# Side-chain recognition on a Desulfosporosinus carrier-like protein

A proline at the end of a strand is the most distinctive residue of this site, which also spans a loop and an arginine-rich helix. The target was a putative Se/S carrier protein-like domain-containing protein from Desulfosporosinus, and the binder was a 94-residue minibinder. All structures and binding effects described here were computed, and none was measured.

Target: MESSELYFAIFFTTSGAIRFNRFLRNNNIVAEVKPVPRNISTSCAVGVEFYYKGDLSMLLIQDIKQLYNIKSNQYILKYAKSH

Starting design: GDPPVPREIEISWRDPDDPDKNRIITVRSTVPLRKKDKTPKGIEEIASAVLNDLIRAAGLLENPGKPFSDDFVDALEAAHKVLEAKVEAELDAL

Predicted structure:
Amino acid sequence: MESSELYFAIFFTTSGAIRFNRFLRNNNIVAEVKPVPRNISTSCAVGVEFYYKGDLSMLLIQDIKQLYNIKSNQYILKYAKSH
Amino acid sequence: GDPPVPREIEISWRDPDDPDKNRIITVRSTVPLRKKDKTPKGIEEIASAVLNDLIRAAGLLENPGKPFSDDFVDALEAAHKVLEAKVEAELDAL
């Protein structure tokens, strides 16, 4: 694989985060469950950090609330689920 | 209405820093239950809110750069399934 990007996914529920982590690992994507940084939404206390290369649309069917790209320790919003 | 029902939730997992020990966390949760919550989505959301209360109460958010161990995540998943069954039973009793 050529270069992957680092992402952090935020969910509506803790169960959503657990399911997404399992989904990624079942697809051989390196993923970890981590606390959500304090400067991001606190409605769900945990999120999923993962490396990914490919079309983001494949991930967005997984009921993600928000998806951030992490570059140089900065969180860049790439997707937020609308109302 | 439907008063909150206290829940005591215990989660145990292998201590990542000491393989001969388990870590155990117990927290009480009073997430409200209502008859209108008796749907698959409502049950999932309540179970998840209880787990979120536990994670916050246990102080597990103090190190945002440190990933949770696989054993902990497995324990959360197992607890979620148990909580869904418990919440459904409690809703049936309303």
């Amino acid at each position: 694989m050529e270069s992957s990007e680092l992402y952090f996914a935020i969910f509506f529920t803790t169960s959503g985060a657990i399911r997404f982590n399992r989904f990624l690992r079942n697809n051989n994507i390196v993923a970890e469950v981590k606390p959500v940084p304090r400067n991001i939404s606190t409605s769900c206390a945990v999120g999923v950090e993962f490396y990914y290369k490919g079309d983001l649309s494949m991930l967005l069917i997984q009921d993600i609330k928000q998806l951030y790209n992490i570059k140089s320790n900065q969180y860049i919003l790439k997707y937020a689920k609308s109302h | 209405g439907d008063p909150p029902v206290p829940r005591e939730i215990e989660i145990s997992w292998r201590d990542p820093d000491d393989p001969d020990k388990n870590r155990i966390i117990t927290v009480r949760s009073t997430v409200p239950l209502r008859k209108k919550d008796k749907t698959p989505k409502g049950i999932e959301e309540i179970a998840s809110a209880v787990l979120n209360d536990l994670i916050r109460a246990a102080g597990l958010l103090e190190n945002p750069g440190k990933p949770f161990s696989d054993d902990f995540v497995d324990a959360l998943e197992a607890a979620h399934k148990v909580l869904e069954a418990k919440v459904e039973a409690e809703l049936d009793a309303l």

The binder met the target with two helices and the loop between them. Each candidate was made from the working design, the best so far, and compared with it.

1. The first candidate changed leucine 61 to valine, proline 67 to alanine and aspartate 70 to asparagine. Predicted affinity increased. In the binder's loop, Val61 lost leucine's packing on target Pro35 and Ala45, while Ala67 still lay against target Glu32 and Lys34. Asn70 gave up a salt bridge to target Arg25, but binder Asp74 took it over, and binder Ser48 gained a hydrogen bond to the backbone of target Thr14. No single change could be credited, and all three entered the working design.

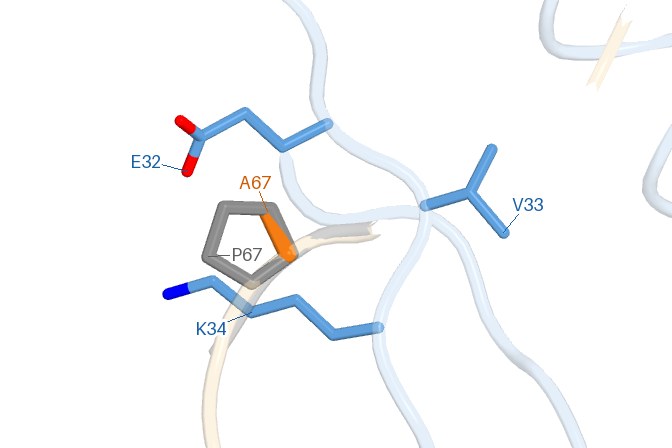
Proline 67 to alanine beside target Glu32, Val33 and Lys34, with the old side chain gray, the new one orange and target residues blue. Throughout, dashed lines are the polar contacts of just the one model drawn; only those that persist from model to model count as bonds in the text.

2. Asparagine 52 and isoleucine 55, in the binder's first helix, both became glutamine. Predicted affinity decreased sharply. Asn52 had hydrogen-bonded to target Thr14 and the backbone of Ser43 and Ala45, whereas the longer Gln52 only grazed that loop. Gln55 traded target Thr14 for Ala45 and kept Val46. The extra reach at 52 may have misplaced the amide, or a polar group at 55 may have suited its nonpolar neighbors poorly.

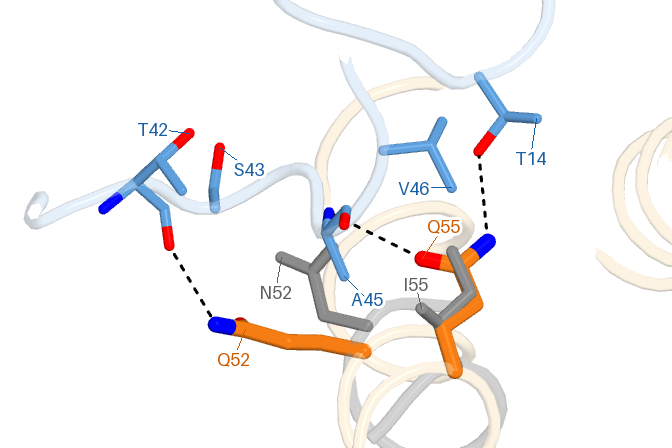
Glutamines 52 and 55 near target Thr14, Thr42, Ser43, Ala45 and Val46, with the old binder laid onto the new pose.

3. Phenylalanine 68 to valine was paired with aspartate 74 to tyrosine. The pair was expected to hurt binding greatly. Phe68, in the binder's loop, had covered target Val33, Lys34, Pro35 and Val46. Valine kept the backbone hydrogen bond to Val33 but packed on that residue alone. In the second helix, uncharged Tyr74 lost the salt bridges to target Arg22 and Arg25. Either loss could have been responsible.

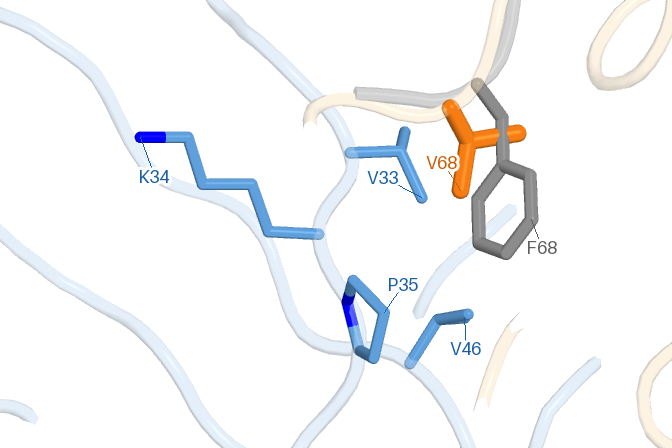
Phenylalanine 68 to valine beside target Val33, Lys34, Pro35 and Val46.

4. With asparagine 52 changed to serine and leucine 76 to alanine, predicted affinity held steady. Ser52 kept the hydrogen bond to target Thr14 but lost those to the loop backbone, suggesting that these were dispensable. Leu76 had only brushed target Ile18, so alanine had little to lose. Neither change was kept.

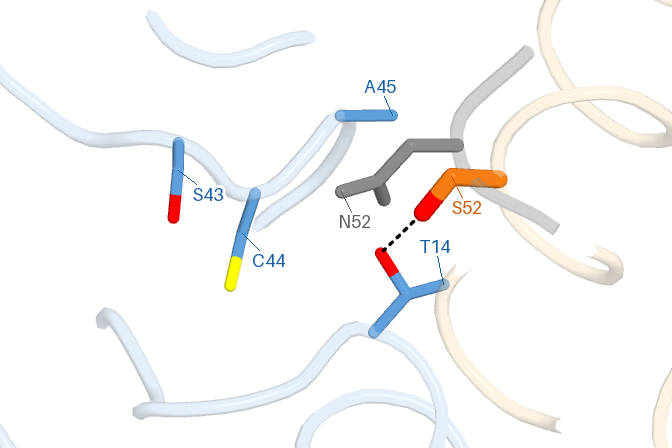
Asparagine 52 to serine near target Thr14, Ser43, Cys44 and Ala45.

5. The next candidate changed valine 61 back to leucine and histidine 80 to tyrosine. Together they were expected to help. Leucine's longer nonpolar side chain again reached target Pro35 and Ala45, while Tyr80, in the second helix, rested on target Ser15 as histidine had. The restored packing was a plausible cause, although the tyrosine could also have contributed. Both were carried forward.

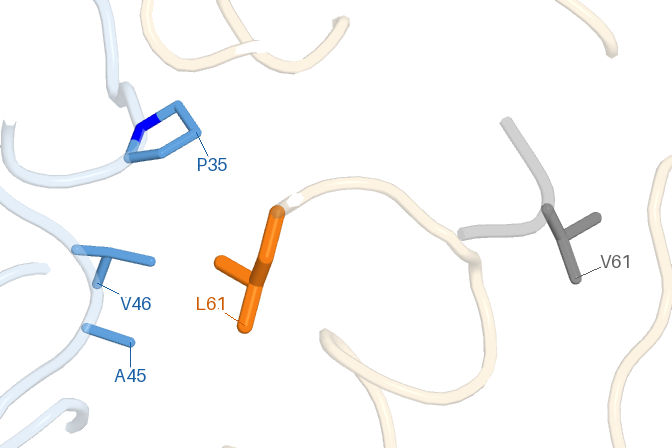
Valine 61 to leucine near target Pro35, Ala45 and Val46, with the old binder laid onto the new pose.

6. Leucine 61 to valine came with tyrosine 80 to phenylalanine, and predicted affinity decreased. Val61 touched target Pro35 but not Ala45, and Phe80 stayed on target Ser15 without tyrosine's hydroxyl. New hydrogen bonds from binder Asn52 and Arg56 to the target's loop backbone did not compensate. Leucine seemed the better fit, though valine had been part of the gain in candidate 1.

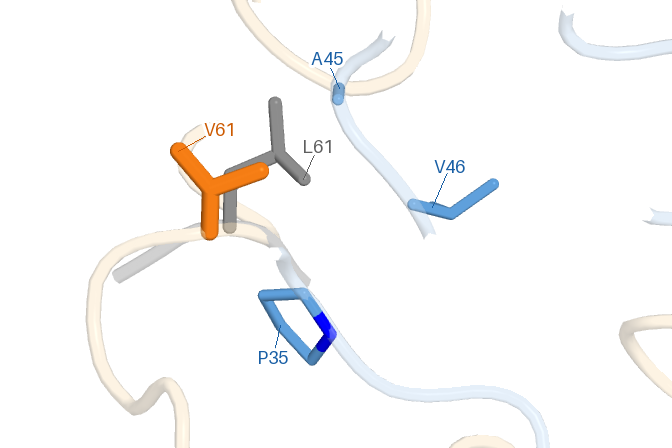
Leucine 61 to valine near target Pro35, Ala45 and Val46.

7. Three changes were combined: serine 48 to histidine, leucine 60 to tryptophan and phenylalanine 68 to lysine. A large decrease in predicted affinity followed. Lys68 lost both its packing and its backbone hydrogen bond to the target strand, and binder Trp60 spread over target Val33, Lys34, Pro35 and Val46 instead. His48 engaged target Thr13, Thr14 and Cys44 but lost serine's hydrogen bonds to Ser15. The new contacts apparently could not replace the old ones.

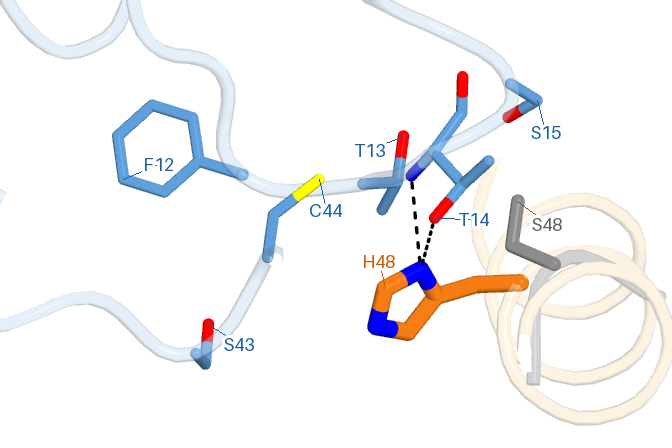
Serine 48 to histidine among target Phe12, Thr13, Thr14, Ser15, Ser43 and Cys44.

8. Changing asparagine 52 to aspartate and phenylalanine 72 to leucine left predicted affinity about the same. Asp52 preserved the hydrogen bond to target Thr14, as serine had and glutamine had not, which suggested a preference for short polar side chains. Neither residue at binder position 72 made lasting contact with the target. The working design stood.

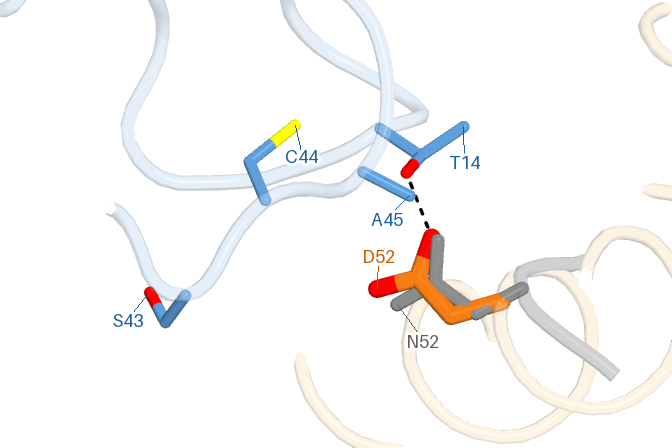
Asparagine 52 to aspartate near target Thr14, Ser43, Cys44 and Ala45.

9. Phenylalanine 72, in the second helix, was changed to arginine alone. Predicted affinity increased, and Arg72 joined the working design. Neither side chain touched the target steadily. Binder Asn70 gained packing on target Arg25, while binder Ile55 and Leu76 lost theirs on target Val46 and Ile18. These contacts did not clearly explain the gain, which may have arisen within the binder.

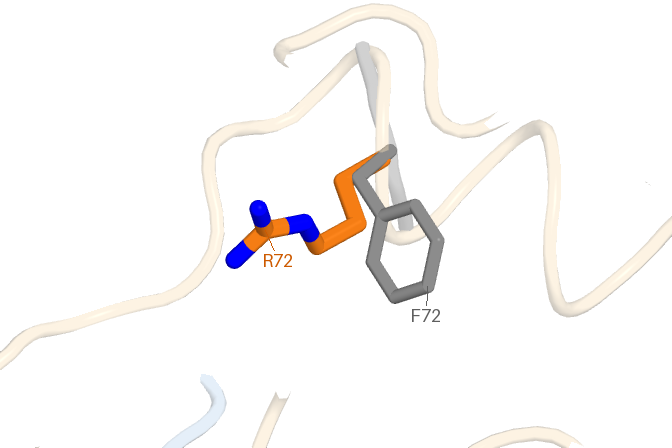
Phenylalanine 72 to arginine, with no target residue close enough to be drawn.

10. Proline 64 became phenylalanine, phenylalanine 68 methionine and asparagine 70 glutamate. This set was expected to hurt severely. Phe64, in the loop, found target Pro37, but Met68 let go of target Pro35 and Val46, keeping only Val33. Glu70 formed a salt bridge to target Arg25 as binder Asp74 lost its own, so the charge pairing merely moved. The missing ring at 68 was a likely contributor.

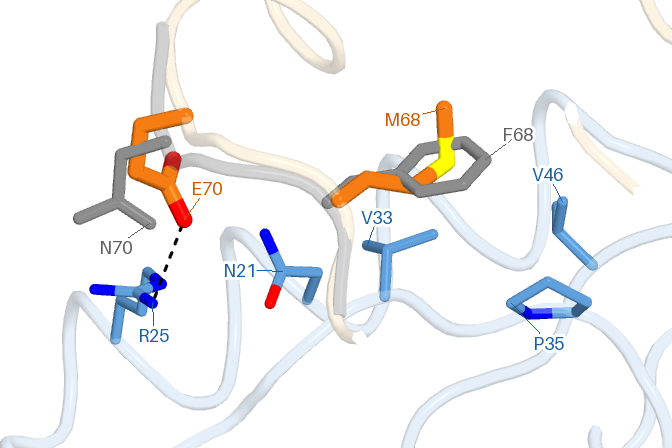
Phenylalanine 68 to methionine and asparagine 70 to glutamate, with target Asn21, Arg25, Val33, Pro35 and Val46.

11. Asparagine 70 to glutamine made no appreciable difference to predicted affinity. The longer amide added hydrogen bonds to target Asn21 and Arg25, but binder Asp74 again lost its salt bridge to Arg25. The two positions appeared to compete for one arginine, and Asn70 was retained.

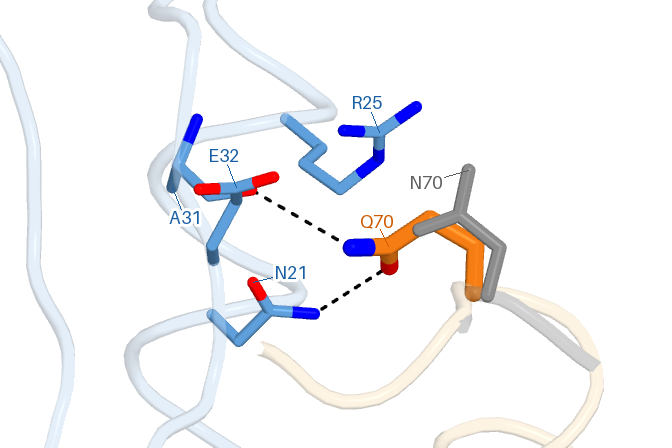
Asparagine 70 to glutamine near target Asn21, Arg25, Ala31 and Glu32.

12. Lysine 21 to proline was expected neither to help nor to hurt. This binder loop position had no lasting contact with the target before or after, and the change was set aside.

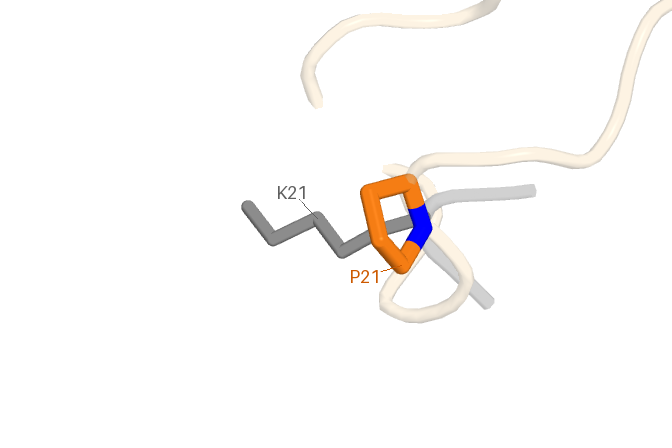
Lysine 21 to proline, with no target residue near enough to be drawn.

13. When alanine 67 became aspartate and phenylalanine 68 became tyrosine, predicted affinity decreased steeply. The candidate could not be placed reliably on the target, so its contacts were unknown. Judging from the earlier pose, Asp67 might have been repelled by target Glu32, or the hydroxyl of Tyr68 might have fitted poorly among target Val33, Pro35 and Val46.

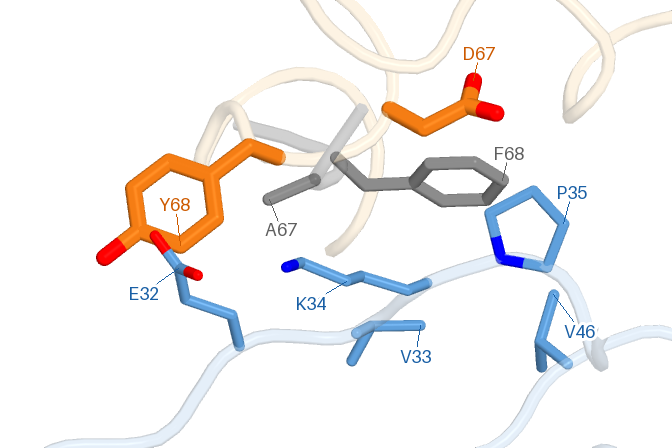
Phenylalanine 68 to tyrosine and alanine 67 to aspartate, laid onto the earlier design's pose beside target Glu32, Val33, Lys34, Pro35 and Val46.

14. Glutamate 44 and phenylalanine 68 were each changed to tryptophan, and glutamate 77 to aspartate. The combination was expected to hurt greatly. Trp44, in the first helix, kept hydrogen bonds to target Thr13 and Ser15 but lost the salt bridge to Arg19. Asp77 preserved its contacts with target Ile18 and Arg22. Trp68 held target Val33 and Val46 yet missed Pro35, suggesting that a larger ring was no substitute for the original shape.

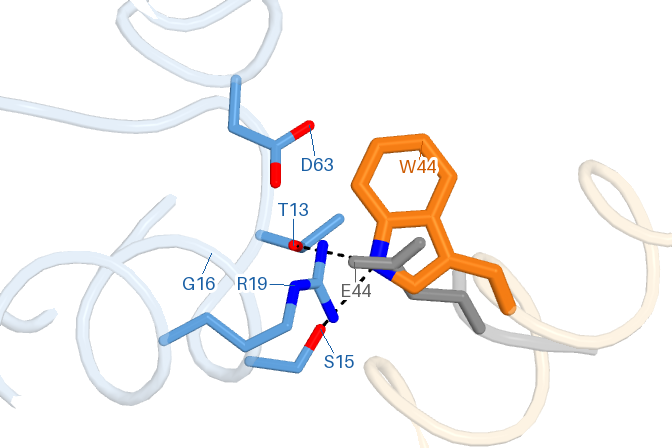
Glutamate 44 to tryptophan near target Thr13, Ser15, Gly16, Arg19 and Asp63.

15. Glutamate 44 and serine 48 both became alanine, and glycine 65 became glutamine. Predicted affinity decreased greatly. The binder adopted a different pose, with both alanines near target Pro35 and Gln65 just grazing target Asn26. Without the hydrogen bonds to target Ser15, the first helix may have lost its register, although replacing a flexible loop glycine could also have mattered.

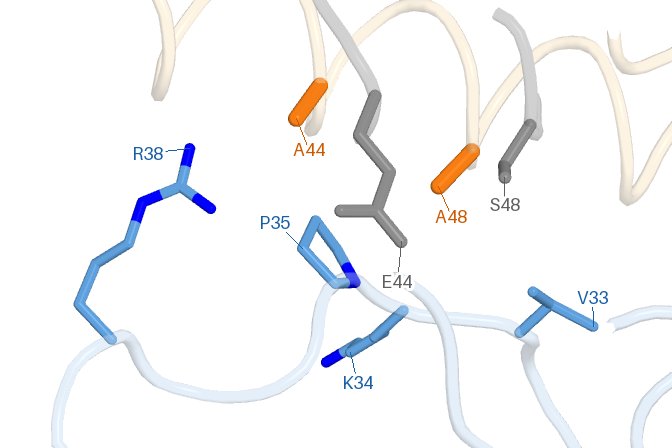
Serine 48 and glutamate 44 to alanine near target Val33, Lys34, Pro35 and Arg38, with the old binder laid onto the new pose.

16. Serine 48 to asparagine, alanine 67 to serine and lysine 81 to glutamate together left predicted affinity level. Asn48 kept serine's hydrogen bonds to target Ser15 and added one to the Thr14 backbone. Ser67 hydrogen-bonded to target Glu32 but left Lys34, and binder position 81 stayed clear of the interface. Small polar residues thus seemed acceptable at 48 and 67, but none of these changes was adopted.

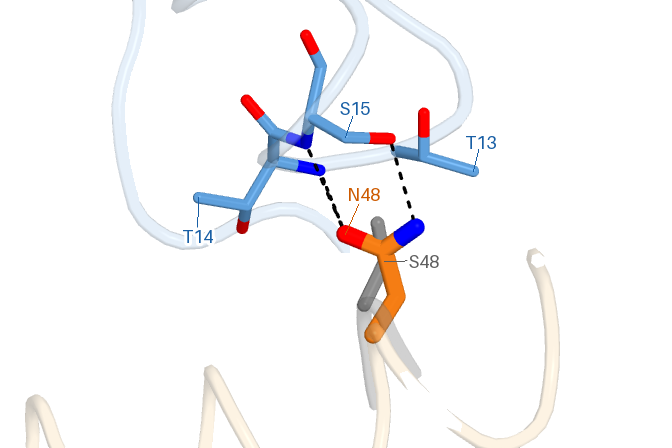
Serine 48 to asparagine beside target Thr13, Thr14 and Ser15.

17. Glutamate 44 to lysine accompanied serine 48 to asparagine and alanine 67 to serine. Predicted affinity was again essentially unchanged. Lys44 lost all of glutamate's contacts, including the salt bridge to target Arg19, while Asn48 and Ser67 behaved as before. Glu44 therefore looked dispensable when position 48 still bonded to target Ser15, making Ser48 the likelier of the two to have mattered in candidate 15.

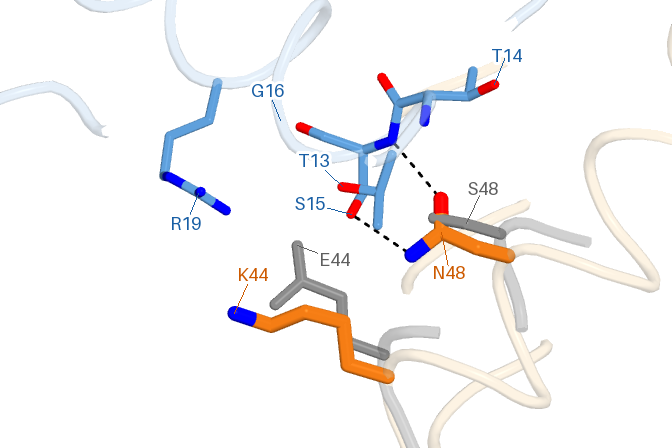
Serine 48 to asparagine and glutamate 44 to lysine, with target Thr13, Thr14, Ser15, Gly16 and Arg19.

The best design overall was candidate 9, with a confidently modelled interface and a predicted affinity far above that of the start. It carried four net changes: proline 67 to alanine, aspartate 70 to asparagine, phenylalanine 72 to arginine and histidine 80 to tyrosine.

Final design: GDPPVPREIEISWRDPDDPDKNRIITVRSTVPLRKKDKTPKGIEEIASAVLNDLIRAAGLLENPGKAFSNDRVDALEAAYKVLEAKVEAELDAL

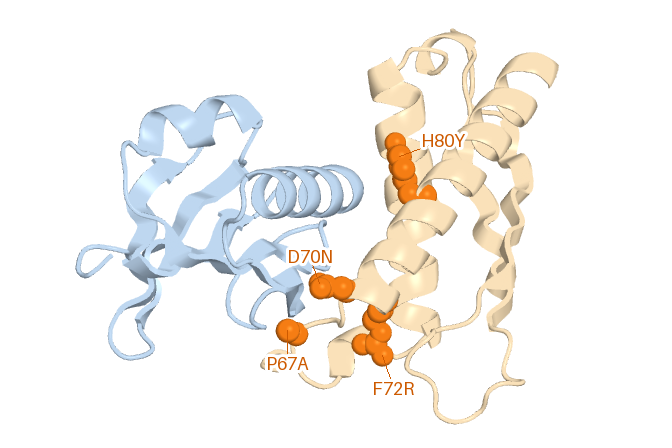
The final complex, with the target pale blue, the binder pale orange and side chains that differ from the start as orange spheres.

The predictions favored a nonpolar center of binder Phe68 on target Val33, Pro35 and Val46, with Leu61 on target Pro35 and Ala45. Every candidate replacing Phe68 fared far worse, although each carried other changes. In the first helix, they favored small polar side chains: serine or asparagine at 48 for target Ser15, and asparagine, serine or aspartate at 52 for target Thr14. In the second, the best design paired acidic Asp74 and Glu77 with target Arg22 and Arg25, and had neutral Asn70, Tyr80 on target Ser15 and Arg72 off the interface. Alanine or serine suited position 67. The predictions argued against replacing Phe68 and, less firmly, against lengthening position 52, removing the bonds from 48 to target Ser15, or placing an acid beside target Glu32.